A binder for this site on the DUF2185 domain-containing protein from Chitinophaga has to deal with two kinds of chemistry side by side. Nonpolar side chains on the target's strands offer surface to bury, while nearby helix and loop residues carry carboxylates that are costly to strip of water. The structures and binding effects described here are all computed, and none has been measured.

Target sequence: MNKQFPDKLTTVVIVTKWVMHKYEPILYVFHHEEDGMWEFTGKTQGIEDEDYNIIGLGEAISLEPDLLDIADLPPGYRAIRRTARGPWQISRLPGEDMHQR

Starting nanobody: QVQLVESGGGLVQAGGSLRLSCAASGFTFSVWRMEWYRQAPGKEREGVAELRPFGHGTRYADSVKGRFTISRDNAKNTVYLQMNSLKPEDTAVYYCNVLPLQLGQPSEDYWGQGTQVTVSA

Numbering is sequential along each chain, and replacements always refer to the binder. At the start, CDR1 places Phe29 on target Ile54 and Trp32 on target Ile14, Asp49 and Tyr52. Binder Arg33 and Arg52 form salt bridges with Asp49. In CDR2, Phe54 lies against target His32, Glu34, Asp35 and Met37. In CDR3, Leu99 meets target Asp49, Leu101 covers Ile14, Tyr52 and Ile54, and Leu103 covers Ile54 and Ile55. Each variant is built on the incumbent, the best design so far, and compared with it. Only those that come out ahead are kept.

L51I/P53R/Q105L comes out far behind in the prediction, with no reliable binding pose. Binder Leu51 and Pro53 in CDR2 have no stable contact to lose, and Gln105 in CDR3 only grazes target Asn53, so the old contacts do not explain this.

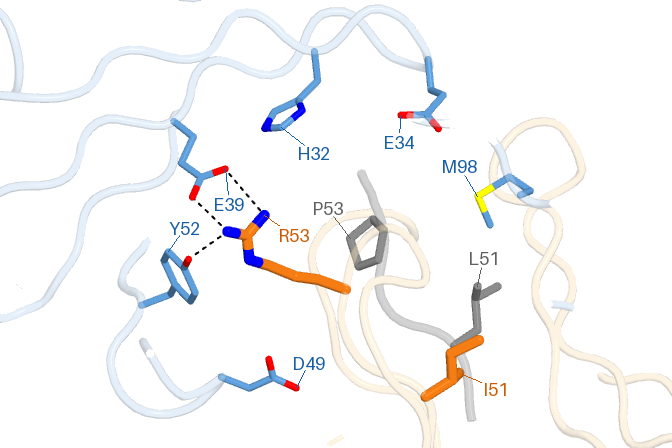
P53R and L51I near target Glu34, Asp49 and Tyr52, with old side chains gray, new ones orange and target residues blue. These views use one predicted model apiece and draw its polar contacts as dashes; the text counts only contacts that most of the models share.

L51M/G55Y/L101Y also falls far behind, without a dependable pose. Binder Leu51 makes no contact and Gly55 only brushes target Glu96, but Leu101 covers nonpolar surface where a larger, hydroxyl-bearing ring may fit poorly.

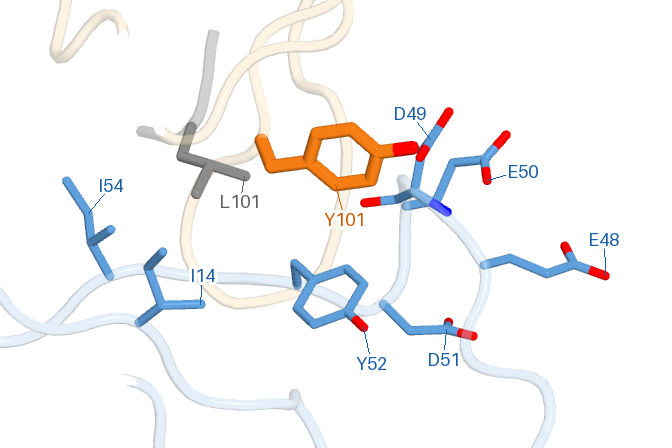
L101Y, overlaid on the earlier pose, by target Ile14, Tyr52 and Ile54.

S30V/D109N comes out ahead in the prediction and becomes the incumbent. In CDR1, Ser30 scarcely reaches target Met37, whereas Val30 rests on both Met37 and Ile54, plausibly a better match for these greasy neighbors. CDR3 position 109 stays off the target, though removing its negative charge could also help. Binder Asn74 gains a hydrogen bond to target Asp35.

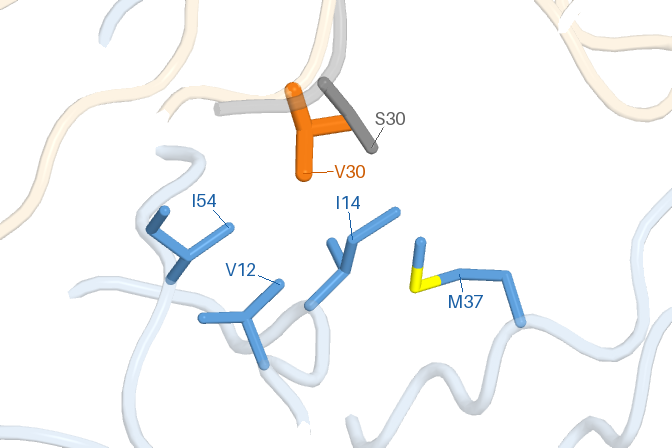
S30V beside target Met37 and Ile54.

With V30M/L101R, the design drops far behind and has no convincing pose. Methionine lengthens the side chain facing target Met37 and Ile54, while arginine puts a charge where leucine covers Ile14, Tyr52, Asn53 and Ile54. Either could disrupt packing.

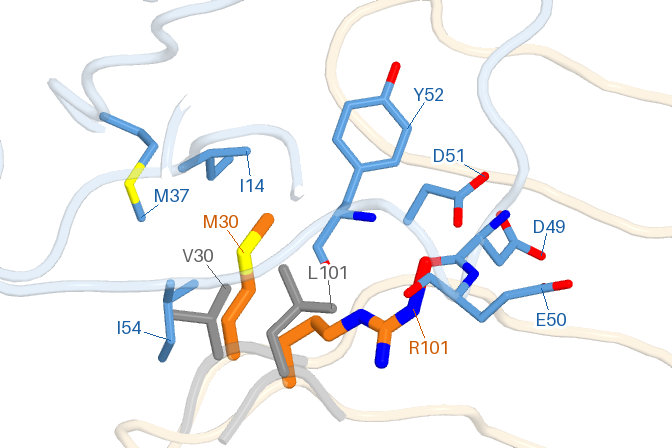
L101R and V30M among target Ile14, Met37, Tyr52 and Ile54.

F29I/F54L/S107D lands far behind, its pose unresolved. Binder Phe29 and CDR3's Ser107 make only glancing contacts, but the Phe54 ring spans target Ile14, His32, Glu34, Asp35 and Met37, which leucine may cover less well. Aspartate at 107 could also repel target Glu50.

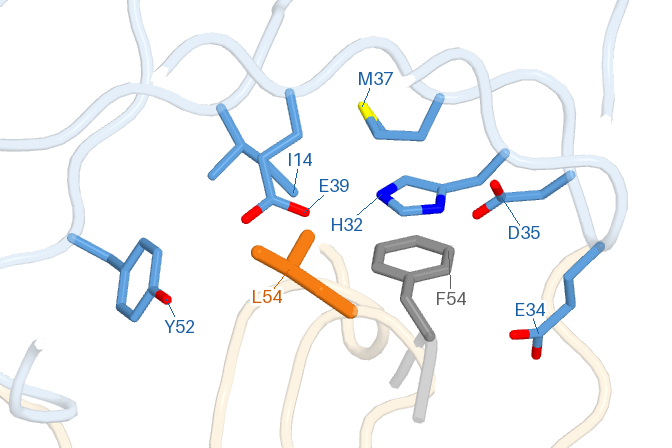
F54L, overlaid on the earlier pose, by target His32, Asp35 and Met37.

The prediction puts R52S/L103P far behind, again with no trustworthy pose. Serine cannot reproduce binder Arg52's salt bridge to target Asp49, a plausible cost, but the simultaneous change to the leucine on target Ile54 and Ile55 prevents a firm attribution.

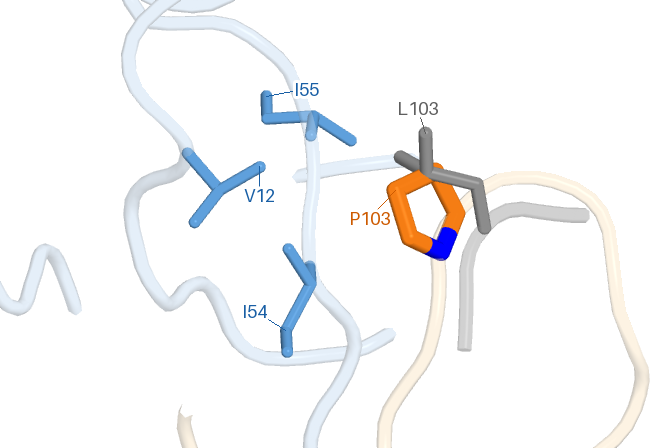
L103P near target Val12, Ile54 and Ile55.

L103F comes out about level, so the incumbent stays. Phenylalanine rests on the same target Ile54 and Ile55 as leucine, suggesting room for a ring but no reward for it.

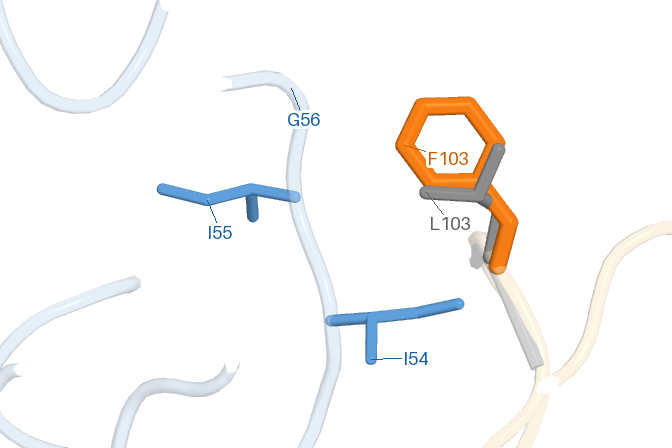
L103F against target Ile54 and Ile55.

V30G/P100L/Q105E ends up far behind, with no settled pose. Glycine removes the side chain on target Met37 and Ile54. In CDR3, the noncontacting Pro100 may shape the loop, and glutamate adds negative charge near an acidic target where Gln105 only grazes Asn53.

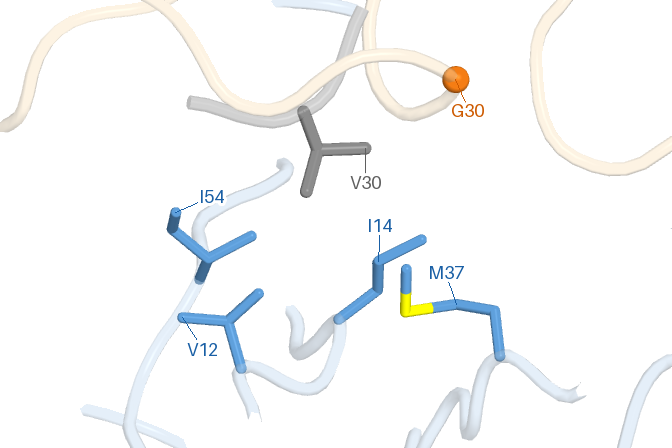
V30G, overlaid on the earlier pose, by target Met37 and Ile54.

P53I alone comes out far behind in the prediction and yields no reliable pose. Binder Pro53 has no lasting contact to lose. Perhaps a branched, nonpolar side chain suits neither this CDR2 turn nor the acidic target residues nearby.

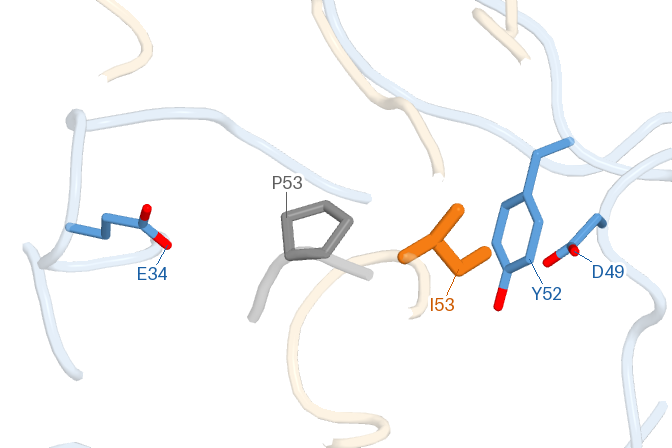
P53I, overlaid on the earlier pose, near target Glu34, Asp49 and Tyr52.

V30L/L101F trails far behind, also lacking a credible pose. Both replacements stay hydrophobic but enlarge side chains that already meet target Ile54 and its neighbors, suggesting that shape matters for at least one of them.

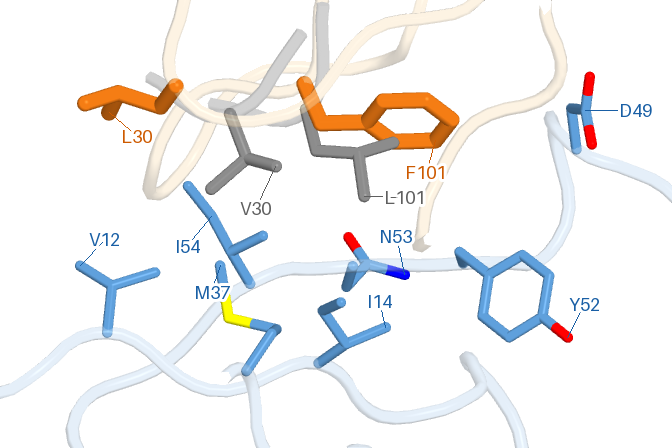
L101F and V30L around target Ile14, Met37 and Ile54.

F54Y/L103P comes out ahead in the prediction and is carried forward. Binder Tyr54 keeps the phenylalanine's contacts and adds a hydrogen bond to target Asp35, the likely benefit, although it is not isolated. Pro103 holds target Ile54 but releases Ile55. Since proline is tolerated here, suspicion for the R52S/L103P result shifts toward the lost arginine.

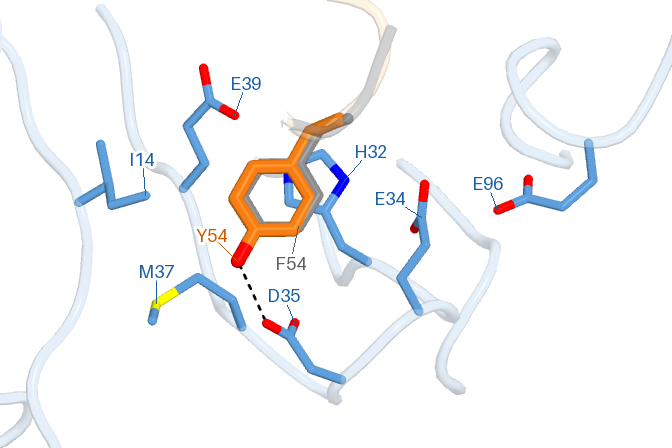
F54Y among target Ile14, His32, Glu34, Asp35 and Met37.

Y54M/L101F falls far behind, with no dependable pose. Methionine gives up both the ring and the hydroxyl that suit the patch around target Asp35. Phenylalanine again displaces the leucine on target Ile14, Tyr52 and Ile54, so either replacement could be responsible.

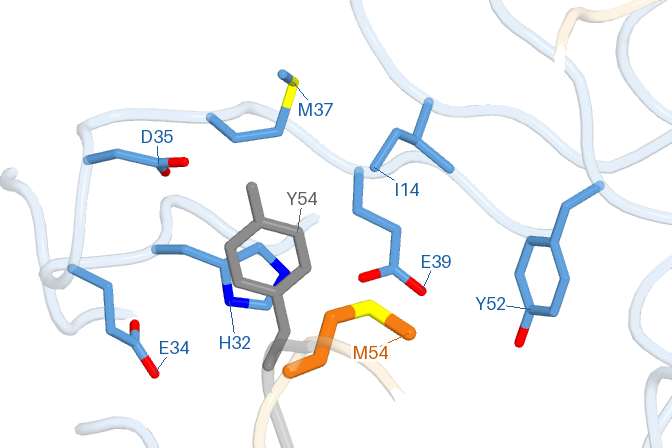
Y54M, overlaid on the earlier pose, by target His32, Asp35 and Met37.

S107P comes out ahead in the prediction and takes over as the incumbent. Binder Ser107 has no persistent contact in the preceding design, whereas proline rests against target Glu50, and binder Arg33 now packs against Asp49. The rigid ring may steady CDR3 while adding contact surface.

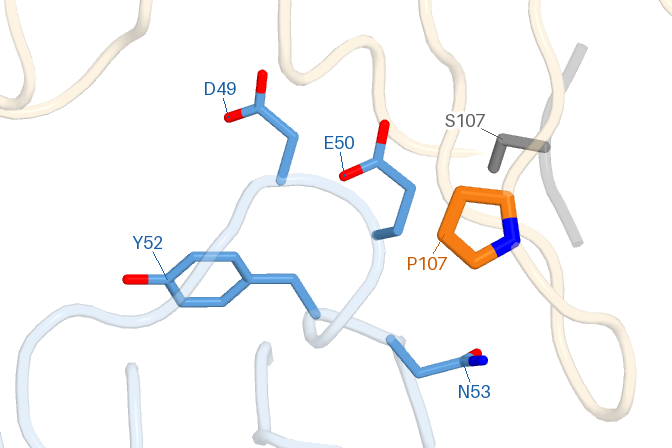
S107P near target Asp49, Glu50 and Tyr52.

Y54F/P107D comes out far behind, its pose uncertain. It removes the hydrogen bond to target Asp35 and swaps the proline on target Glu50 for a like charge. Earlier incumbents accommodate Phe54, which makes the aspartate the stronger suspect.

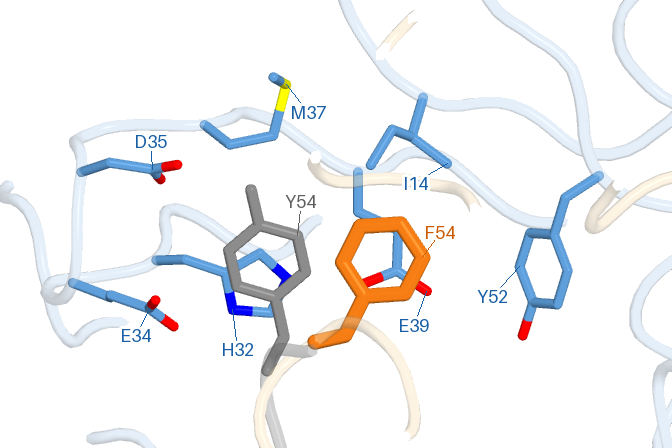
Y54F, overlaid on the earlier pose, by target Glu34, Asp35 and Met37.

V30G/P103L is behind in the prediction. Leu103 regains target Ile55, but Gly30 loses target Ile54, and binder Phe29 now lies on Val12 and Ile54. Binder Leu101 loses target Tyr52 and Asn53, and Asn74 loses its bond to Asp35. Valine may therefore help seat the wider interface.

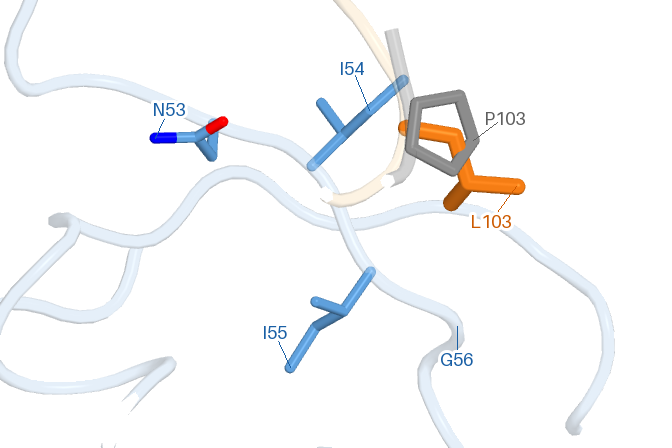
P103L beside target Ile54 and Ile55.

G55A/L101I comes out far behind. Binder Ala55 only skims target Glu96, His99 and Gln100, where glycine skims His99. Ile101 keeps target Tyr52, Asn53 and Ile54 but loses Ile14, as does binder Tyr54, and Arg33 loses its packing on Asp49. Isoleucine's branching may spoil the fit, or alanine may strain CDR2.

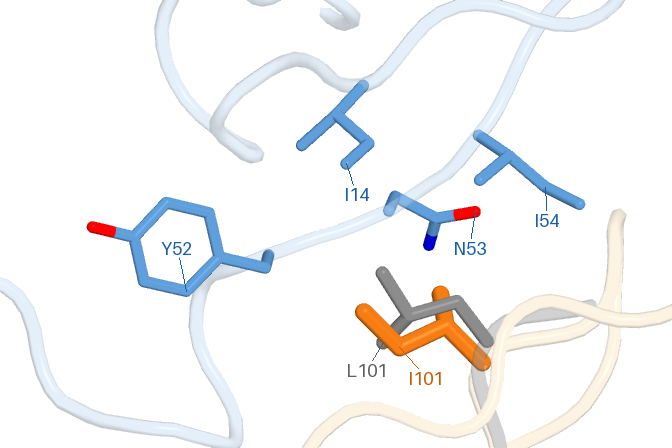
L101I with target Ile14, Tyr52, Asn53 and Ile54.

For R52Y/P106Y, the prediction is again far behind. The tyrosine at binder position 52 touches and hydrogen-bonds to target Asp49 but cannot form a salt bridge, and binder Trp32 and Arg33 stop packing against that aspartate. In CDR3, Tyr106 loses proline's faint contact with target Asn53. The missing charge is a plausible cause, though loop shape may change too.

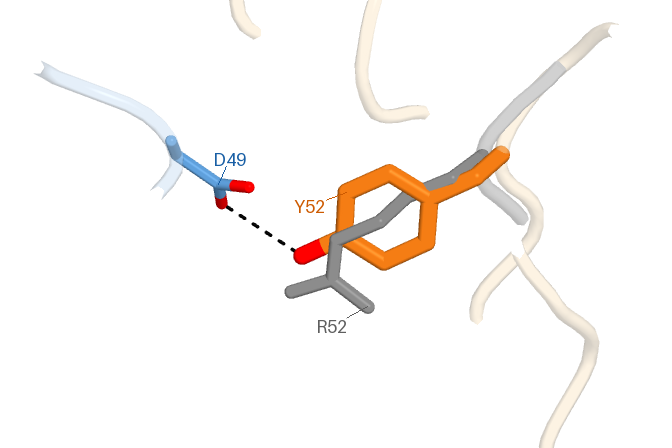
R52Y facing target Asp49.

E50R/P53R/P103L comes out ahead in the prediction and becomes the incumbent. Unlike proline, binder Arg53 forms salt bridges with target Glu34 and Asp35, and Leu103 extends the coverage from target Ile54 to Val12 and Ile55. Binder position 50 in CDR2 still makes no contact, but its charge reversal may suit the acidic surface. Binder Arg33 gains a salt bridge to target Glu50, while Asn74 loses its bond to Asp35. The credit cannot be divided, but Arg53, also present in L51I/P53R/Q105L, is evidently acceptable in this setting.

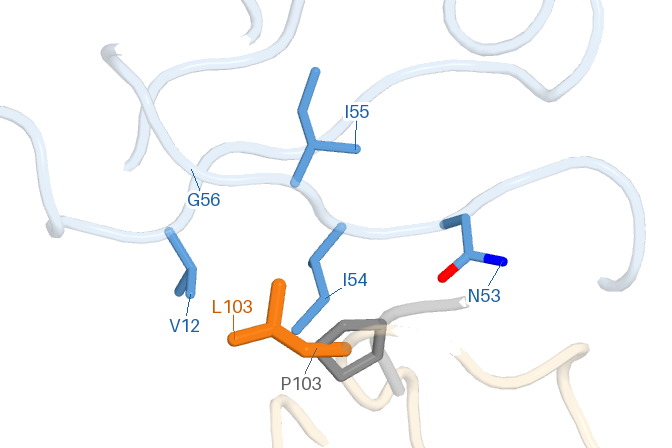
P103L over target Val12, Ile54 and Ile55.

R52V/L103Q/Q105N comes out behind in the prediction. Binder Val52 hardly reaches target Asp49, and although Arg50 picks up a salt bridge there, it apparently does not offset the losses. Polar Gln103 keeps target Ile54 and Ile55 but loses Val12, and binder Tyr54 loses Glu34. Asn105 preserves the backbone hydrogen bond to target Asn53.

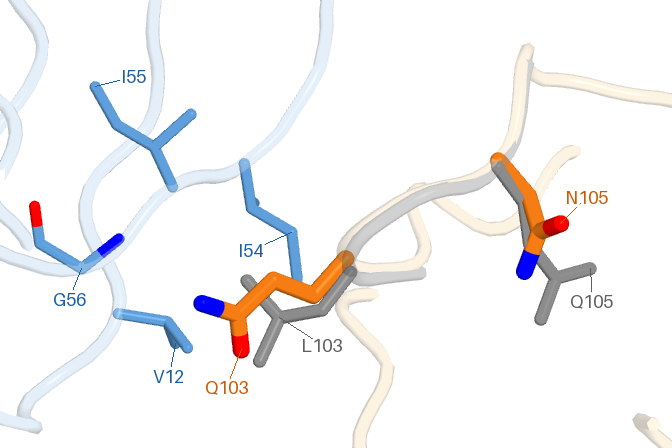
L103Q and Q105N near target Val12, Ile54 and Ile55.

The best design overall carries S30V/E50R/P53R/F54Y/S107P/D109N, with Leu103 restored. It comes out far ahead of the start in the prediction, with a confidently modelled interface.

Final nanobody: QVQLVESGGGLVQAGGSLRLSCAASGFTFVVWRMEWYRQAPGKEREGVARLRRYGHGTRYADSVKGRFTISRDNAKNTVYLQMNSLKPEDTAVYYCNVLPLQLGQPPENYWGQGTQVTVSA

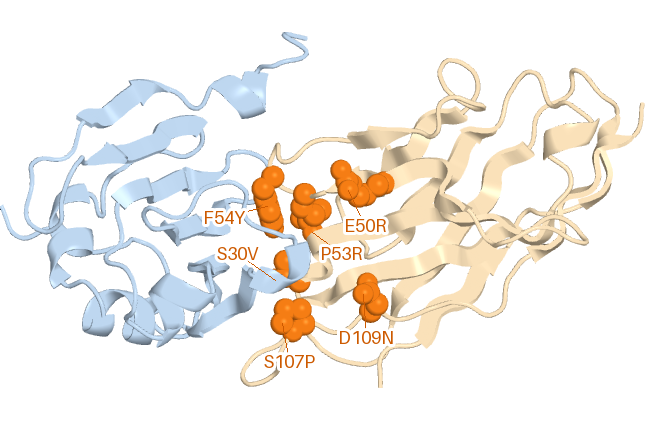
The final complex, with the target pale blue, the binder pale orange and side chains that differ from the start as orange spheres.

The predictions favor a binder that meets this target's carboxylates with positive charge. Binder Arg33 and Arg52 pair with target Asp49, with Arg33 also reaching Glu50, and Trp32 adds packing and a hydrogen bond at Asp49. Binder Arg53 engages target Glu34 and Asp35, supported by framework Arg72 at Glu34 and His56 at Glu39. Binder position 54 is best served by an aromatic ring, preferably tyrosine with its bond to Asp35.

On the nonpolar strands, the predictions favor closely fitted side chains: valine at binder position 30, leucine at 101 and leucine at the more permissive 103, together surrounding target Ile54. Binder Leu99 and Pro107 supply packing at target Glu50. The choices to avoid are isoleucine at binder position 53 and, on the weaker evidence of combined replacements, losing Arg52 or the ring at 54, resizing Val30, replacing Leu101, and placing an acid at 107.